Q: The target is a 3-hydroxyacyl-CoA dehydrogenase from Streptosporangiales: MALSPVPEPPYDGEKFPSQAPQTAGSLALDTPPLVWGPPGALPDERGLRHLGQALAEVLSGRRPPRSVADRLTERAYRDLVRAGRMIHTSHPPFAGGVRVTEPRDGAIEMCVLIHCGRRTHVLAVRLERHGRQWLCTDFETA

The starting design is a 69-residue minibinder: LSAAARANARELGPPAELFIEKVTDEVIRPLYGGRASPAERAEIKREIREQLAIDEALMDRLRERALRR

The two are predicted to dock like this:
């Protein structure tokens, strides 16, 4: 399900997968690099959900933080490592609905609902454009 | 977060009520095989609305930190 009907025209670089990953040593787990498009374009909902899923797995102790290091700024990565296991659950986390806002050009904030059996947690993530990529600059969970 | 900064943020995607319905279905499928009574569905929607209120608080905190940095 797309995050939104894209009200802006599709970006001019509509050919996938013409954009190769730009990060050296990137782990090709479930979270491909986010690729920014034309001005005003949003990252793909599947990519955002996959990032949320990967972060939830890290925060629940099911994925090593290094596996997502290339998707975060250095500061956010240090924060992720420092946070450790903040989601305590016996069920594997499942990233469900994603809600996205754009507080300014070059920044997006997403909330992803993380279902852990009967419980649902909220993971809030801020992404900012850094060069040709969107990187997580901050996160918070409840 | 100031009212001006909040007014400048664009919410992207479906209206909140449609989003709540879609997420409710995501919860119902594994718990009830895709079927729930109206009362069960209403309870799940209430819980999702509560989580979204928490979401707004978390998003405000993220935005405030970004403004300080």
């Amino acid at each position: 399900m797309a995050l939104s009907p894209v009200p802006e025209p599709p970006y001019d670089g509509e050919k996938f997968p013409s954009q190769a990953p730009q990060t050296a040593g990137s782990l090709a787990l479930d979270t491909p690099p986010l690729v920014w498009g034309p001005p005003g374009a949003l990252p793909d909902e599947r990519g955002l959900r996959h990032l949320g899923q990967a972060l939830a797995e890290v925060l629940s102790g099911r994925r090593p933080p290094r596996s997502v290091a290339d998707r975060l700024t250095e500061r956010a990565y240090r924060d992720l490592v420092r946070a450790g296991r903040m989601i305590h659950t016996s069920h594997p986390p499942f990233a469900g609905g994603v809600r996205v806002t754009e507080p300014r050009d070059g920044a997006i904030e997403m909330c992803v609902l993380i279902h852990c059996g009967r419980r649902t947690h909220v993971l809030a993530v801020r992404l900012e454009r850094h060069g040709r990529q969107w990187l997580c600059t901050d996160f918070e969970t409840a | 977060l100031s009212a001006a900064a909040r007014a400048n943020a664009r919410e992207l995607g479906p209206p909140a009520e449609l989003f709540i319905e879609k997420v409710t279905d995501e919860v119902i499928r594994p718990l009830y095989g895709g079927r729930a009574s109206p009362a069960e569905r209403a309870e799940i929607k209430r819980e999702i609305r509560e989580q979204l209120a928490i979401d707004e608080a978390l998003m405000d905190r993220l935005r405030e930190r970004a403004l300080r940095r």

How does it sit?

A: It lies across the target's strands. Binder Arg10 and Leu12, in a loop, make backbone hydrogen bonds with target Glu102 and Val100. On helix 2, Phe19 covers target Gly97, Val98 and Arg99. Helix 3 runs past target Val122, Cys111 and Ala124, and its arginines pair with target Glu109, Asp138 and Glu140. All structures and binding outcomes here are predictions, with no measurements behind them.

Q: Quick check on the binder mutation Ala16Tyr: gain, loss or wash?

A: A large predicted loss. Ala16, on helix 2, has no lasting contact with the target, and the tyrosine variant cannot be placed reliably, so contacts offer no explanation. The starting design remains the current lead.

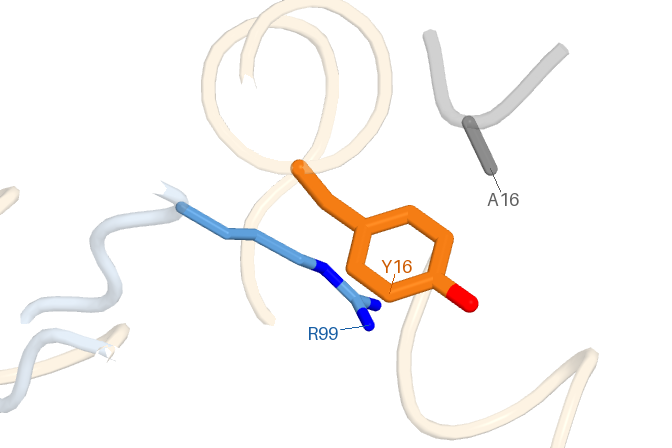
Ala16Tyr near target Arg99, with the variant laid onto the earlier pose, the old side chain gray, the new one orange and the target blue. Dashes in these pictures mark polar contacts in a single prediction; the text goes by what most predictions agree on, which may be fewer bonds.

Q: I only have budget for improvements. Does Asp55Gly qualify?

A: It qualifies; predicted binding rises sharply. Asp55, on helix 3, forms a salt bridge with target Arg99 and presses against Cys111. Glycine only grazes target Cys111, Val122 and Ala124, while binder Ile54 replaces Leu58 against Val122. Crowding a carboxylate onto this largely nonpolar patch probably costs more than the salt bridge repays. This variant becomes the current lead.

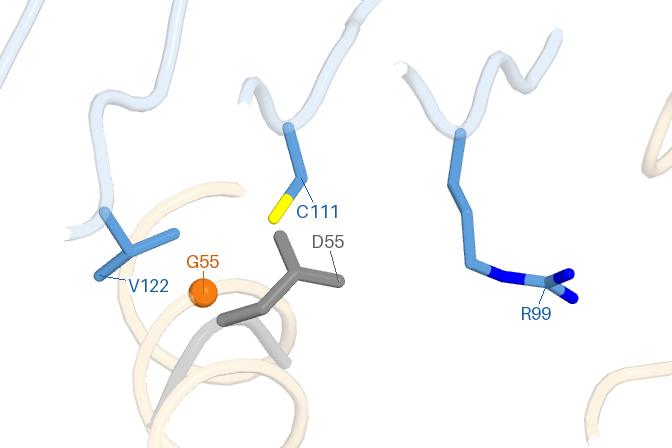
Asp55Gly with target Arg99, Cys111 and Val122.

Q: Imagine the current lead with Ala16Tyr/Pro30Glu. How does its affinity compare?

A: Predicted affinity is higher. Ala16 only brushes target Arg99, whereas tyrosine rests against it. Farther along helix 2, Glu30 reaches target Phe94 where proline has no steady partner. Binder Glu26, Leu31 and Tyr32 also gain contacts with target Phe94, His115 and Arg118, respectively.

Removing proline may regularize the helix, and Gly55 or Glu30 may allow a pose that accommodates the previously harmful tyrosine. This trial cannot divide the credit, and both mutations carry forward.

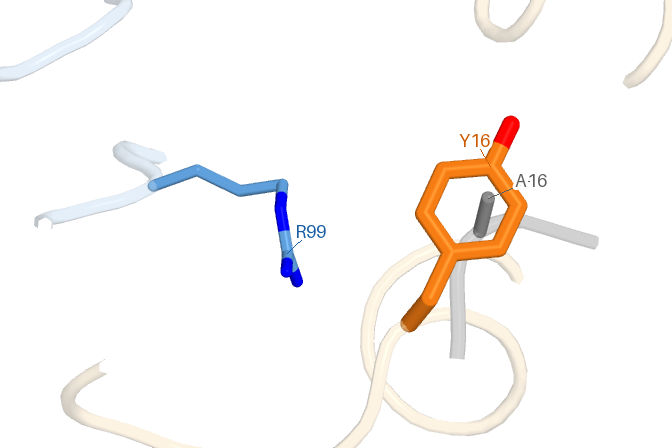
Ala16Tyr beside target Arg99.

Q: If the current lead acquires Ala5Ile/Phe19Ile, which way does binding move?

A: Downward, by prediction, so neither is kept. Position 5, on helix 1, stays off the target either way. Phe19 spans target Gly97, Val98, Arg99 and Leu113, but isoleucine retains only Arg99. Losing the broad ring over this strand is the likelier cause, though the trial does not isolate it.

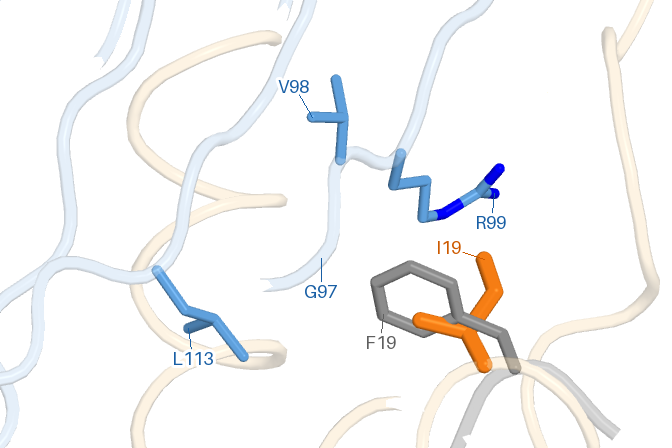
Phe19Ile with target Gly97, Val98, Arg99 and Leu113.

Q: Is Arg10Gln/Glu11Tyr an upgrade?

A: No, more of a predicted sidegrade. Gln10 gives up arginine's salt bridge and backbone hydrogen bond with target Glu102. Tyr11 exchanges a salt bridge to target Arg99 for packing along Arg99, Val100 and Thr101. The loop's new packing may offset its polar losses. The current lead stands.

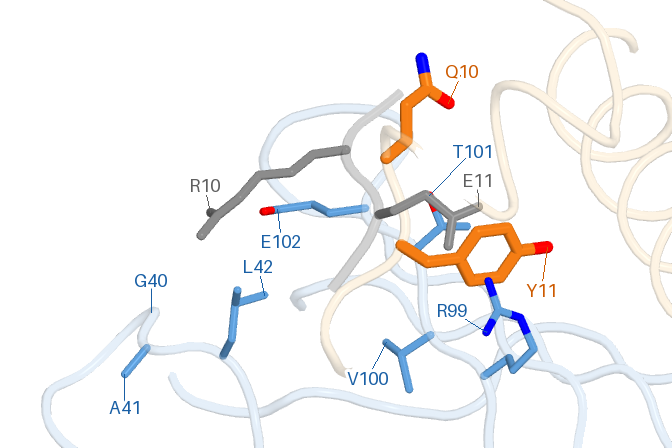
Arg10Gln/Glu11Tyr with target Arg99, Val100, Thr101 and Glu102.

Q: Ala9Leu: gain, loss or wash?

A: A computed wash, and it is not kept. Alanine and leucine both lean on target Pro103, so the larger side chain finds no additional partner from this loop.

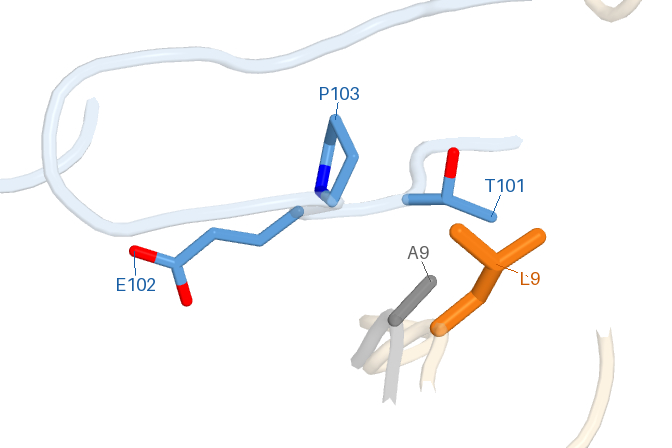
Ala9Leu with target Thr101, Glu102 and Pro103.

Q: Does Glu47Tyr earn a place in my budget?

A: It doesn't; predicted binding is flat. On helix 3, either residue touches target Thr120 and hydrogen bonds to its backbone, which suggests the negative charge is dispensable. Glu47 stays.

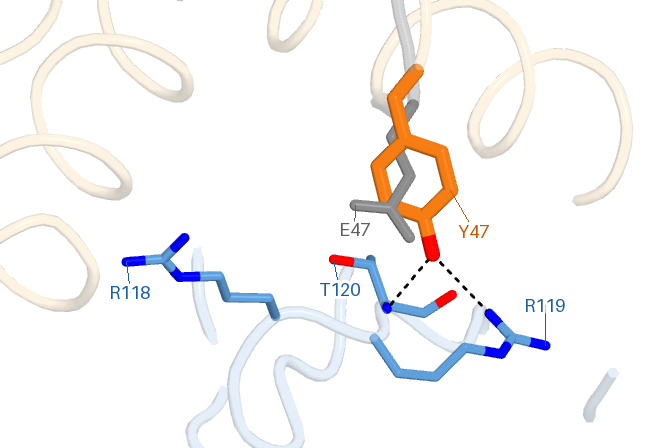
Glu47Tyr with target Arg118, Arg119 and Thr120.

Q: Picture a version differing only by Leu58Gly. How does it compare?

A: Its expected affinity is roughly unchanged. Leu58, on helix 3, lies against target Ala124, Glu140, Thr141 and Ala142, while glycine just skims the first two. The contacts don't explain why losing that packing costs so little. The current lead keeps leucine.

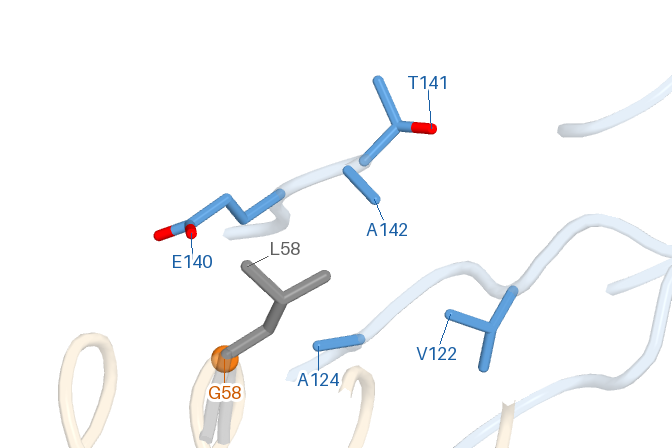
Leu58Gly with target Ala124, Glu140, Thr141 and Ala142.

Q: Suppose the current lead takes on Pro14Leu. Where does binding go?

A: Probably nowhere; the prediction stays flat. The backbone of loop residue Pro14 hydrogen bonds to target Arg99, which leucine hardly reaches. That bond seems to matter little, but proline stays.

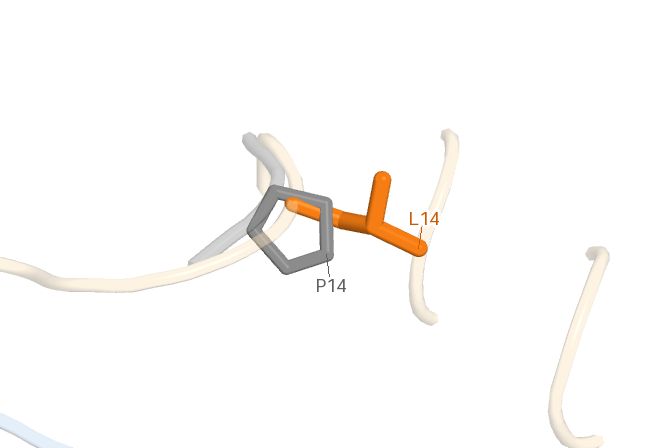
Pro14Leu, with no target residue close enough to draw.

Q: Is Arg69Pro an upgrade?

A: No, a sidegrade in the predictions, so it is left out. The binder's terminal arginine pairs with target Glu128 but also sits near the positive Arg126. Proline engages neither, and losing an attraction together with a repulsion may even out.

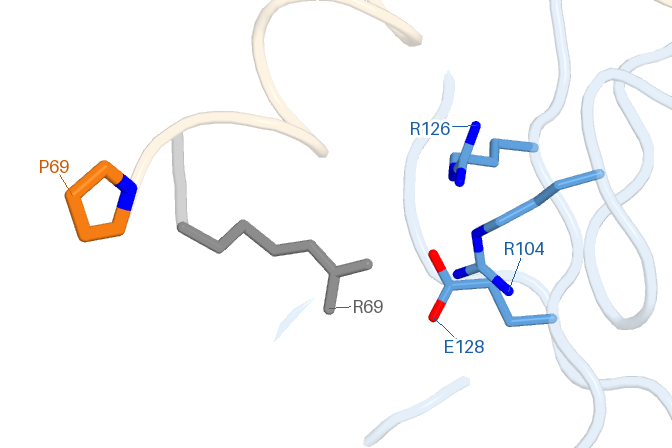
Arg69Pro with target Arg104, Arg126 and Glu128.

Q: Quick check on Tyr32Phe/Leu58Ile: gain, loss or wash?

A: A predicted wash. Phe32 keeps the loop's contact with target Arg118 without the hydroxyl. Ile58 retains target Ala124, Glu140 and Ala142 but lets go of Thr141. Both mutations largely preserve the chemistry, and neither carries forward.

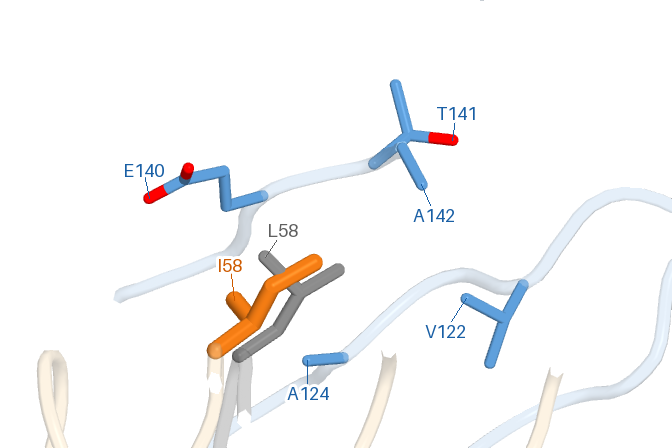
Leu58Ile with target Ala124, Glu140, Thr141 and Ala142.

Q: If I pay only for better binding, does Arg63Tyr qualify?

A: It doesn't; computed binding is level. Both residues reach from helix 3 to target Pro103 and Glu109. The salt bridge to Glu109 gives way to a backbone hydrogen bond, and binder Arg6 now pairs with that glutamate, perhaps compensating. Arg63 remains.

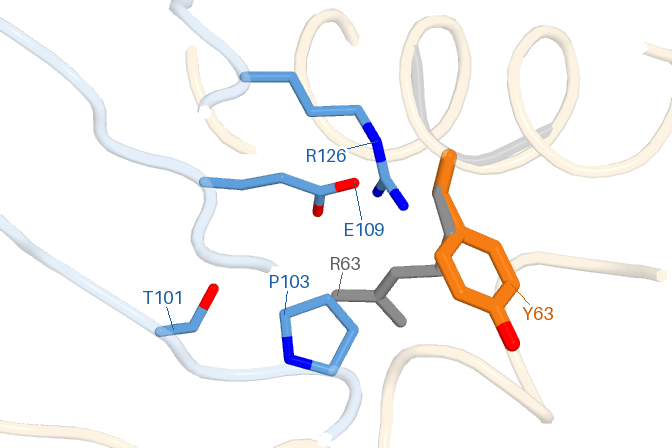
Arg63Tyr with target Pro103, Glu109 and Arg126.

Q: Imagine Glu11Tyr/Leu52Trp on the current lead. How does affinity compare?

A: It is predicted to be lower, and the pair is dropped. Tyr11 trades the salt bridge with target Arg99 for contact with Val100 and Thr101. Leu52, on helix 3, touches target Arg99 and Leu113; tryptophan keeps Arg99 but shifts to Cys111. Binder Phe19 and Val23 also lose target Leu113, so the bulky ring may displace helix 2. Glu11Tyr's presence in an earlier neutral pair points toward tryptophan, without proving it responsible.

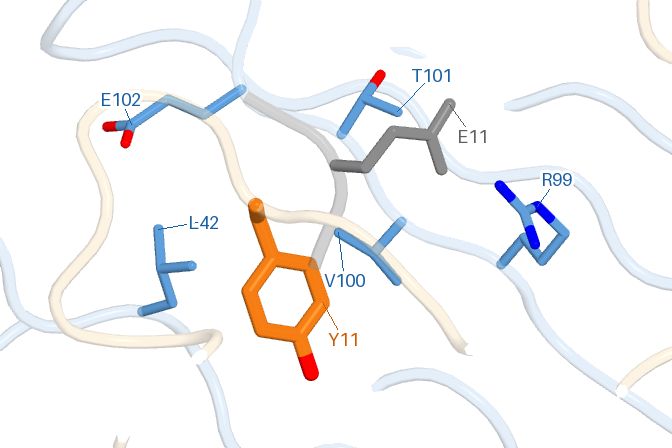
Glu11Tyr with target Arg99, Val100 and Thr101.

Q: With Leu52Asp alone, which direction does binding take?

A: Downward, the prediction says. Aspartate gains a salt bridge with target Arg99 but loses leucine's contact with Leu113, and binder Glu47 releases target Thr120. Both replacements at position 52 abandon Leu113, suggesting that a medium-sized hydrophobic side chain fits best. Leucine stays.

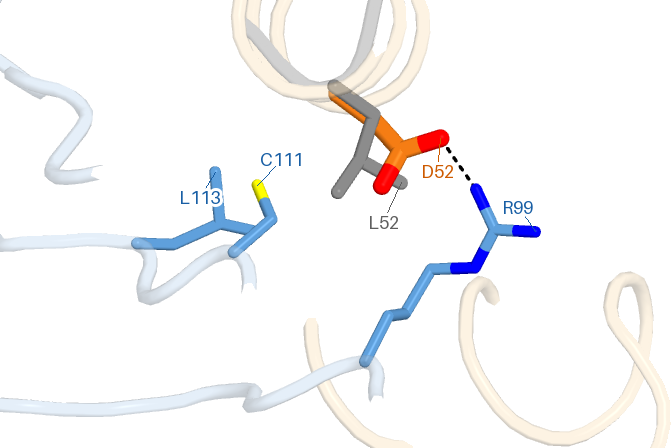
Leu52Asp with target Arg99, Cys111 and Leu113.

Q: Is Arg10Tyr/Tyr32Trp an upgrade?

A: No, a modelled sidegrade. Tyr10 loses arginine's two links to target Glu102, and binder Glu11 and Leu12 lose their bonds to target Arg99 and Val100. Trp32 rests on target Arg118 as tyrosine does. The contacts don't show what offsets the looser loop. The current lead is unchanged.

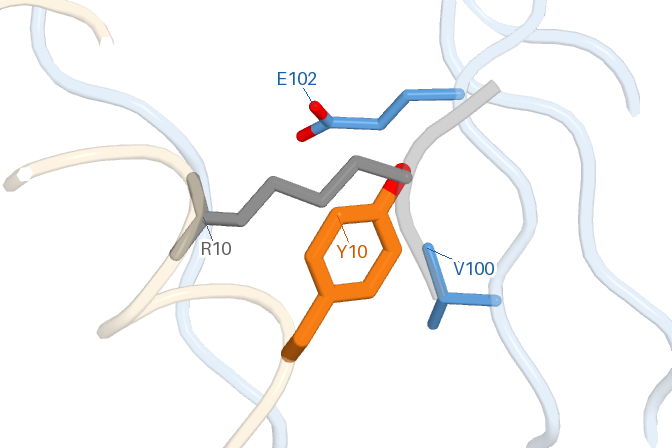
Arg10Tyr near target Val100 and Glu102, with the old binder laid onto the new pose.

Q: Val23Leu/Tyr32Gly: gain, loss or wash?

A: A wash, as computed. On helix 2, Leu23 keeps valine's contact with target Leu113 and adds Gly96, while Gly32 loses target Arg118. The effects may cancel, or both may be small. Neither mutation is adopted.

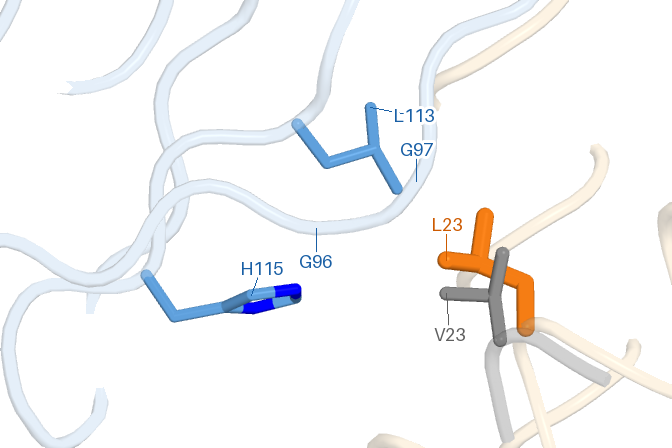
Val23Leu with target Gly96, Gly97, Leu113 and His115.

Q: Does Ala9Met qualify for my budget?

A: It doesn't; expected binding holds steady, and alanine stays. Methionine meets only target Pro103, as alanine and leucine do, so extra length appears to buy nothing.

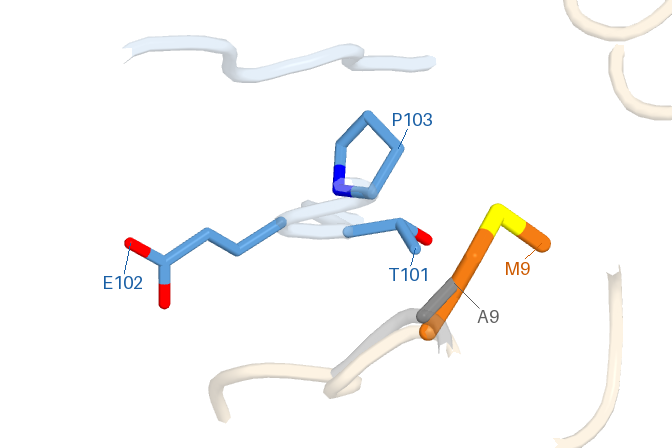
Ala9Met with target Thr101, Glu102 and Pro103.

Q: Which design is best overall?

A: The one carrying Ala16Tyr/Pro30Glu/Asp55Gly, which has a confidently modelled interface and is predicted to bind far better than the start: LSAAARANARELGPPYELFIEKVTDEVIRELYGGRASPAERAEIKREIREQLAIGEALMDRLRERALRR

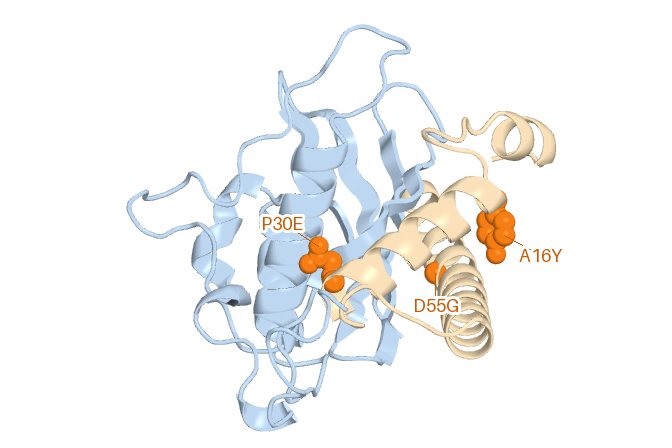
The whole final complex, with the target pale blue, the binder pale orange and Ala16Tyr/Pro30Glu/Asp55Gly as orange spheres.

Q: What does this target want from a binder?

A: The predictions favor close, mostly nonpolar packing across the target's strands, around Arg99, Cys111, Leu113 and Val122. On the binder, that means glycine over aspartate at 55, a leucine-sized hydrophobic residue at 52 and probably an aromatic ring at 19. Tyr16 and Glu30 are favored together once Gly55 is present, although Tyr16 alone harms the starting design.

Binder positions 9, 14, 47, 58, 63 and 69 tolerate the replacements tried, as do 10, 11, 23 and 32 within particular pairs. The predictions argue against aspartate at 52 or 55, even with a salt bridge to target Arg99, and probably against extra bulk at 52 or giving up the ring at 19.